The starting design is a nanobody set against an RNA-binding protein from an unclassified member of the Elusimicrobiota, possibly just one domain of it.

Target: MAITPGSDVIEFLKKKLGLDEKIMVLPAVWEKVLGPLAAGAEITGIKSGQLLVDVVSSAHFQEITLRRREIINKINQHFGRERVVRDIKIRIKQTEA

Starting nanobody: QVQLVESGGGLVRPGGSLRLSCAASGSISNLNSLGWYRQAPGKQRELVARINRSGYAYYADSVKGRFTISRDNAKNAVYLQMNSLKPEDTAVYYCNATRFYYILPRYWGQGTQVTVSS

Computed backbone of the complex, before any changes:
Amino acid sequence: MAITPGSDVIEFLKKKLGLDEKIMVLPAVWEKVLGPLAAGAEITGIKSGQLLVDVVSSAHFQEITLRRREIINKINQHFGRERVVRDIKIRIKQTEA
Amino acid sequence: QVQLVESGGGLVRPGGSLRLSCAASGSISNLNSLGWYRQAPGKQRELVARINRSGYAYYADSVKGRFTISRDNAKNAVYLQMNSLKPEDTAVYYCNATRFYYILPRYWGQGTQVTVSS
Repeated sequence: MAITPGSDVIEFLKKKLGLDEKIMVLPAVWEKVLGPLAAGAEITGIKSGQLLVDVVSSAHFQEITLRRREIINKINQHFGRERVVRDIKIRIKQTEA
Repeated sequence: QVQLVESGGGLVRPGGSLRLSCAASGSISNLNSLGWYRQAPGKQRELVARINRSGYAYYADSVKGRFTISRDNAKNAVYLQMNSLKPEDTAVYYCNATRFYYILPRYWGQGTQVTVSS
């Protein structure tokens, strides 16, 4: 089977565009899933399916940790069974230097 | 690329009120949250209040019931109504904005001084 460079580039671009679209809506999905809790729990990025979250308190840390699987499942359900988020990494951060 | 401009600070007596304003300017498509931090001399900058795009607000315990944050999504602006001000509220207040990307950049204004003194 001959390699088709243009086809490979097209598939890469389609995948990248699909990911960028999902990433663009992820903050809205996060806020919908967490509701009021999101006011004290801000997503700061995503890398290799790991959602990075800054929380304002240990209570927010504990609540999200307890609900980790539920939150991940609800986020991914929004994207039609694609696993956009595989894990959540949480950091407590109330102050800035 | 985001510029944040604070206004509304000043000198006020204990029990008084001030309203802070912050407007984002520049080519901004998706600010996710806007908020206020404050920094008193010799202290770290601390979160005062934050409001996300959906309108959910967080308040530090020290200001709950006295401060109200609100957001104008059309203007990407945030306001902080500060009532029943106390001397311990004296600080430089900084507007802060976040935008989600792969790594979330934080944007800061220049700060506006609030002084609560007799």

Residues are numbered sequentially along each chain, not by an antibody scheme. The nanobody's CDR2 lies against the target's E31 and G35 to A39. In CDR3, F100 rests between a target helix and strand, while the binder's S33, R50, T98 and R106 converge on the target's E42. The framework meets the target's T95 and E96.

All structures and outcomes here come from computation, not experiment. Each variant is compared with the best design so far, the incumbent.

What happens if CDR2 takes S54T? The variant comes out far behind in the prediction. The binder's S54 hydrogen-bonds to the target's E31 through both backbone and side chain. Threonine keeps a hydroxyl, yet no reliable pose emerges, so its extra methyl may crowd the site or turn the hydroxyl away.

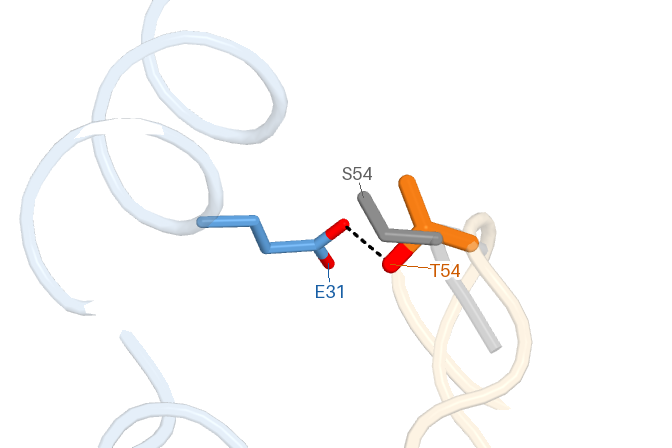
S54T beside the target's E31, with the old side chain gray, the new one orange and target residues blue. Throughout, dashed lines are the polar contacts of just the one model drawn; the text goes by what most predictions agree on, which may be fewer bonds.

How about Y58D, further along CDR2? This falls far behind, and the complex cannot be placed with confidence. The tyrosine lies against the target's A39 and V56. Aspartate probably suits these nonpolar neighbors poorly, being short and charged.

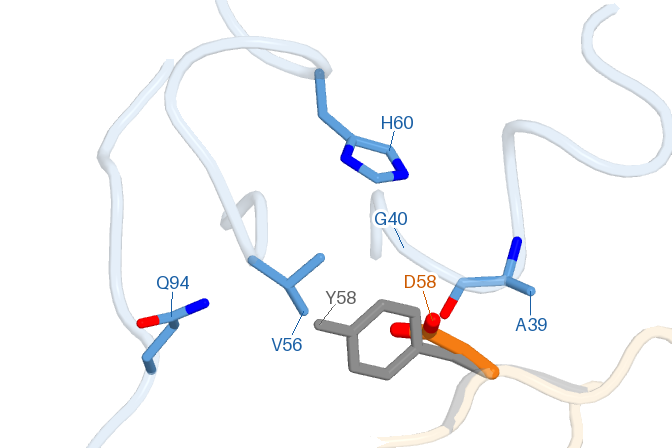
Y58D laid onto the earlier pose, near the target's A39, V56 and H60.

What does R53P do to the same loop? It comes out plainly behind. Both arginine and proline only graze the target's E31, but the binder's S54 loses its backbone hydrogen bond to E31, and its N32 leaves the target's P27. Proline restricts the backbone and may distort the loop.

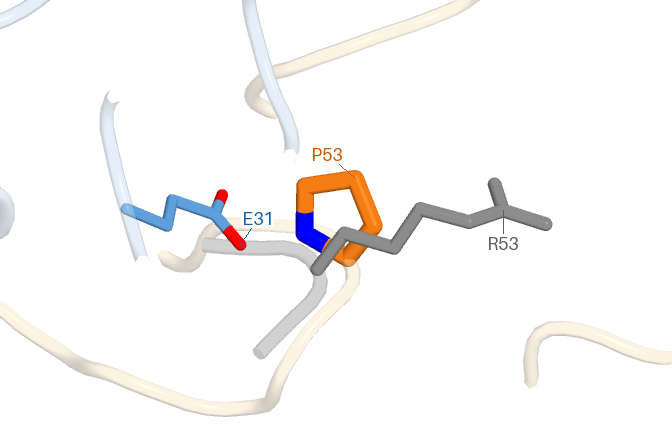
R53P next to the target's E31.

Suppose three replacements arrive together, S54G+L104A+R106L? The prediction puts them far behind, with no dependable pose. Glycine removes the hydroxyl that bonds to the target's E31, and leucine cannot form R106's salt bridges to the target's E42, D54 and E96. The binder's L104 has no steady contact to lose. Either polar loss could matter, but we cannot apportion blame.

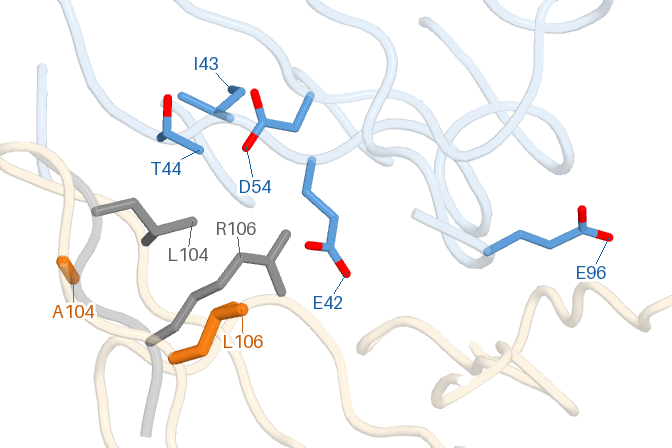
R106L and L104A near the target's E42, T44, D54 and E96.

What about S54H? It finishes far behind. Histidine can donate a hydrogen bond, but no convincing pose results. Its ring may be too bulky to sit where serine meets the target's E31.

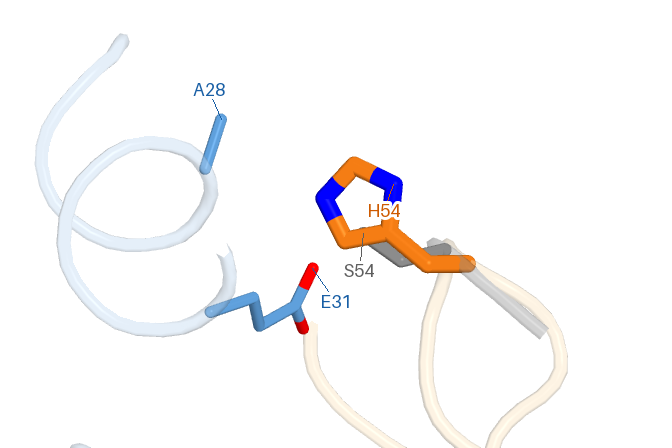
S54H with the target's A28 and E31.

And a flexible side chain, S54M? The variant trails by a wide margin, again without a trustworthy pose. Methionine offers the target's E31 no side-chain hydrogen bond. Taken together, the replacements here suggest a need for both serine's hydroxyl and its small size.

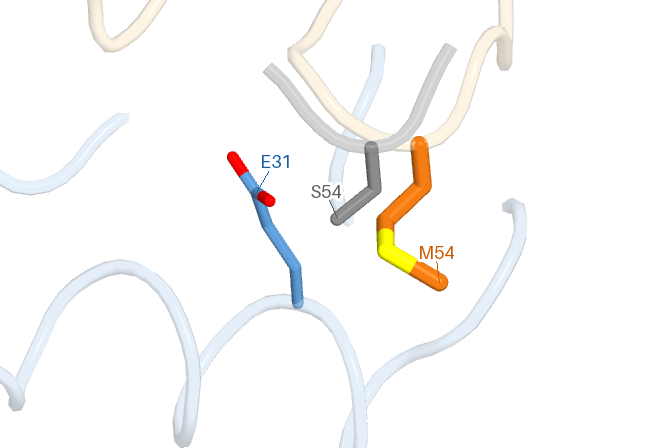
S54M beside the target's E31.

What follows from one replacement in each CDR, L31F+A57T+Y101F? The trio comes out plainly ahead in the prediction and becomes the incumbent. Binder position 31 still makes no steady contact, and 57 still only brushes the target's A39. F101 settles against the target's I23 and M24, where tyrosine only skimmed I23 and G45. Elsewhere, the binder's R50 gains packing on the target's E42 as T98 loses it, and R106 gives up its bridge to the target's D54. No single replacement can claim the gain.

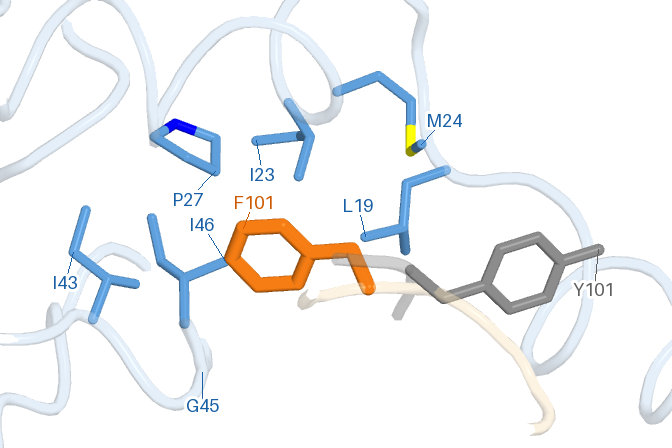
Y101F near the target's I23, M24 and G45, with the old binder laid onto the new pose.

Now, how does N52V fare in CDR2? It moves plainly ahead and is carried forward. Asparagine leans on the target's E31 without a hydrogen bond, whereas valine touches both E31 and A39. The binder's Y58 also reaches the target's H60, though R50 packs less on E42. A nonpolar side chain probably suits the alanine and the carbon stem of the glutamate.

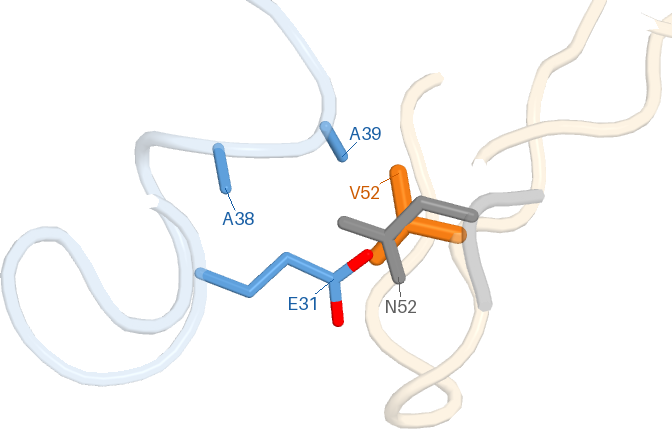
N52V among the target's E31, A38 and A39.

What about a larger ring in CDR3, F100W? The prediction is a draw, so phenylalanine stays. Tryptophan keeps the target's P27 and I43, adds M24, T44 and G45, and hydrogen-bonds to the backbone of I23. The binder's Y102 and L104 gain contacts too, but F101, which in the incumbent now lies on the target's I43 and G45, loses both. The gains and losses may cancel.

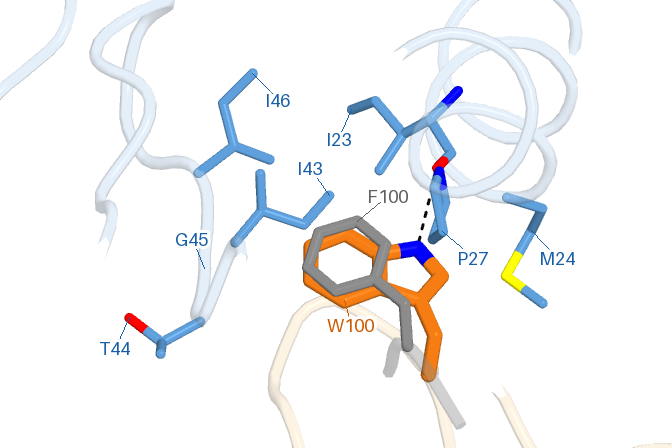
F100W amid the target's I23, M24, P27 and I43 to I46.

And one more carbon, with V52L? The variant comes out level, and valine remains. Leucine adds the target's A38 to E31 and A39, while the binder's Y58 slips off H60. This spot seems to accept either aliphatic side chain.

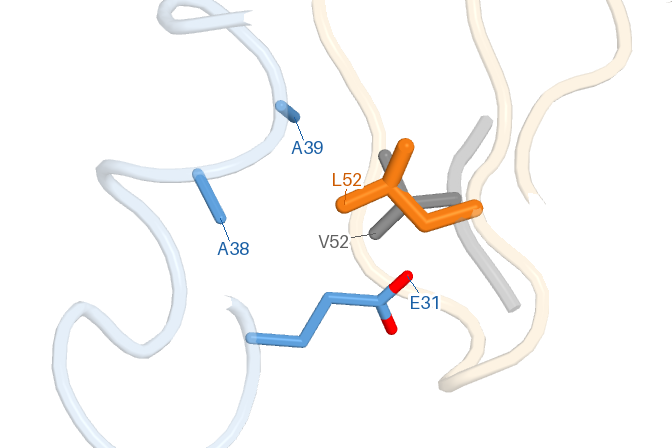
V52L with the target's E31, A38 and A39.

Where does R53W+T57D+Y102L land? It lands far behind the incumbent. The binder's R53 has a backbone hydrogen bond to the target's E31, while tryptophan instead lies on P5. Leucine drops Y102's contact with the target's M24, and D57, like threonine, scarcely meets A39. The binder's F101 also shifts from I43 and G45 to M24. Both loops are disturbed, so the cause stays open.

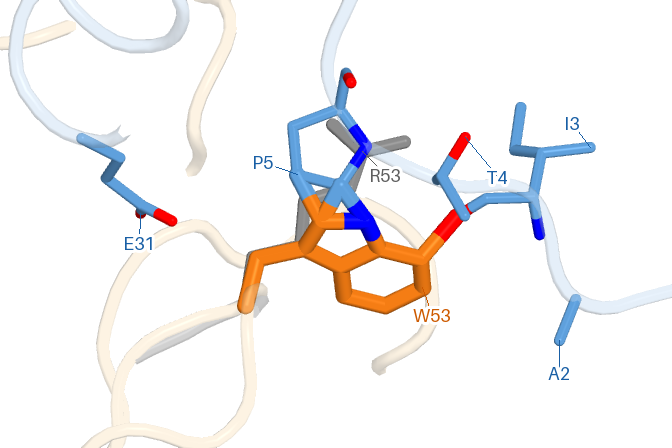
R53W near the target's P5 and E31, with the old binder laid onto the new pose.

How does a swap of one positive residue for another, R50K, turn out? It is plainly behind in the prediction. Lysine keeps the salt bridge to the target's E42 but loses the hydrogen bond to the backbone of A39. Arginine's broad guanidinium group can serve both partners at once, which probably explains its edge.

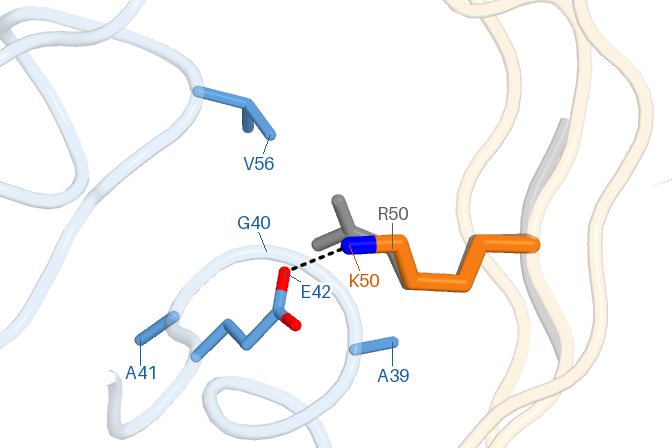
R50K by the target's A39 to E42.

What comes of Y58F+F100Y+Y102V? The combination drops far behind. F58 keeps tyrosine's contacts with the target's A39, V56 and H60. But Y100 leaves the target's P27 and I43 for M24, while V102 takes up I43 in place of Y102's M24 contact. This CDR3 rearrangement is the likelier cause, though neither of its replacements is tested alone.

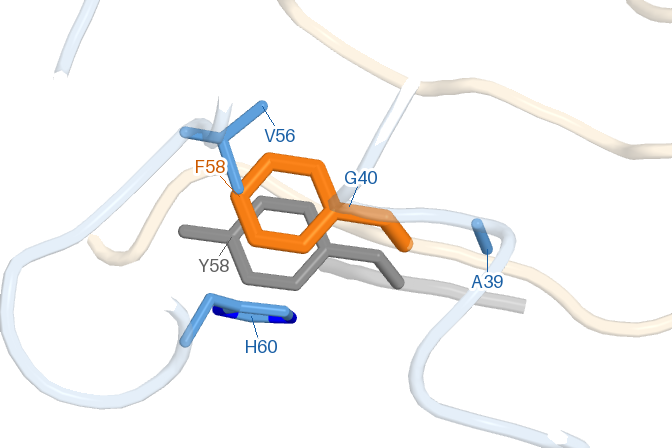
Y58F against the target's A39, V56 and H60.

What if F101Y restores the original residue? It comes out plainly ahead and takes over as incumbent. Phenylalanine lies on the target's I43 and G45, whereas tyrosine rests along the helix at D20, I23 and M24, where a polar-tipped ring may be more comfortable. The binder's F100 gains the target's T44, and its L47 forms a backbone hydrogen bond with Q94, though Y58 loses H60 and Y102 loses M24. So the earlier trio may owe its gain to L31F or A57T, although their contacts do not explain it and position 52 has since changed.

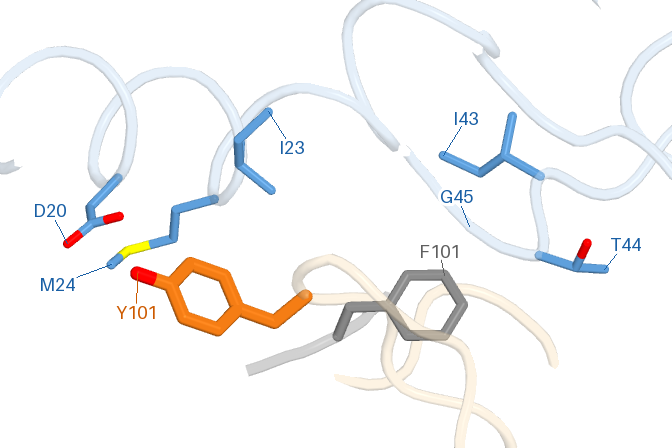
F101Y between the target's D20, I23 and M24 and its I43 to G45.

What is the effect of F100S? The prediction leaves it far behind. Phenylalanine spans the target's P27 and I43 through I46, but serine reaches only P27. The binder's Y101 also loses the target's D20 and I23, and Y102 its hydrogen bond to D20. Since tryptophan is tolerated, a large ring here probably seats the whole loop.

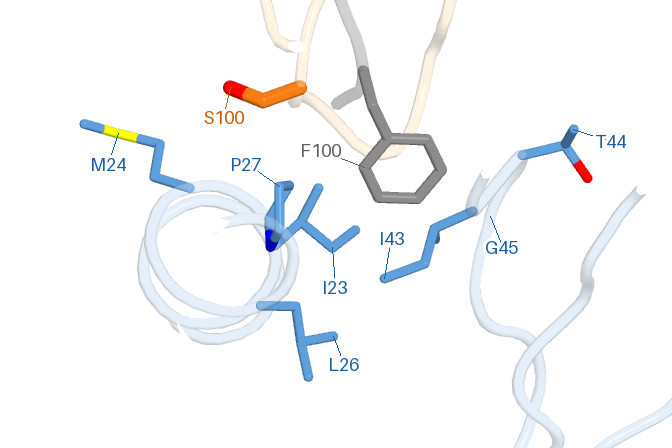
F100S near the target's I23, P27 and I43 to G45.

How does R50G+T57V+Y102F compare? It comes out far behind, with no credible pose. Glycine strips away R50's bonds to the target's A39 and E42, and phenylalanine lacks the hydroxyl with which Y102 can bond to the target's D20. T57 has only a glancing contact with A39. The lysine result makes R50G a suspect, but the three effects cannot be separated.

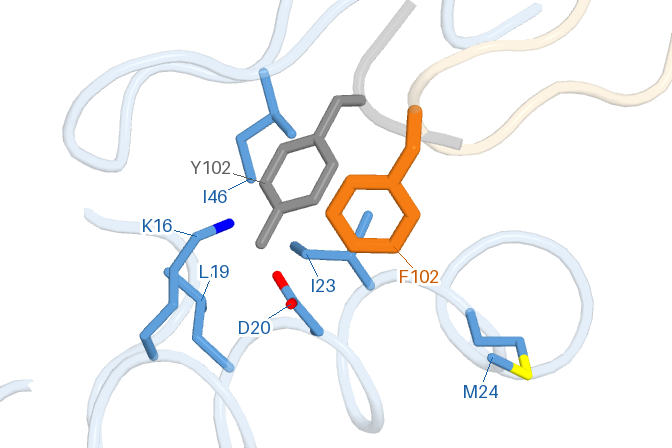
Y102F laid onto the earlier pose, near the target's D20, I23 and I46.

The best design overall is the start plus L31F+N52V+A57T, with Y101 restored. It comes out far ahead of the start, and its predicted interface is confident.

Final nanobody: QVQLVESGGGLVRPGGSLRLSCAASGSISNFNSLGWYRQAPGKQRELVARIVRSGYTYYADSVKGRFTISRDNAKNAVYLQMNSLKPEDTAVYYCNATRFYYILPRYWGQGTQVTVSS

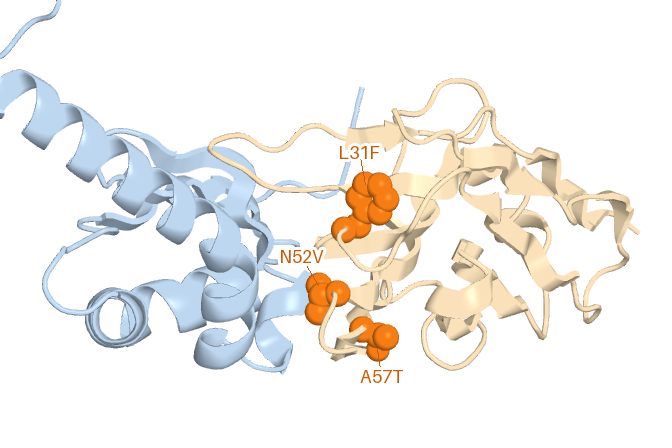
The final complex, with the target pale blue, the binder pale orange and side chains that differ from the start as orange spheres.

What, then, does this target want? In CDR2, the predictions favor arginine at 50 to join the target's A39 backbone and E42, valine or leucine at 52, serine at 54 to bond with E31, and an aromatic ring at 58 over A39 and V56. In CDR3, they favor phenylalanine or tryptophan at 100 between helix and strand, and tyrosine at 101 along the helix. The binder's Y102 and L104 pair backbones with the target's I46 and T44, and R106 bridges to E42 and E96, though these three are changed only in combinations. The framework holds the target's Q94 to E96.

The predictions argue against replacing the binder's S54, and against lysine at 50, proline at 53, aspartate at 58 or serine at 100. They also show that a larger side chain touching more of the target need not make a better design.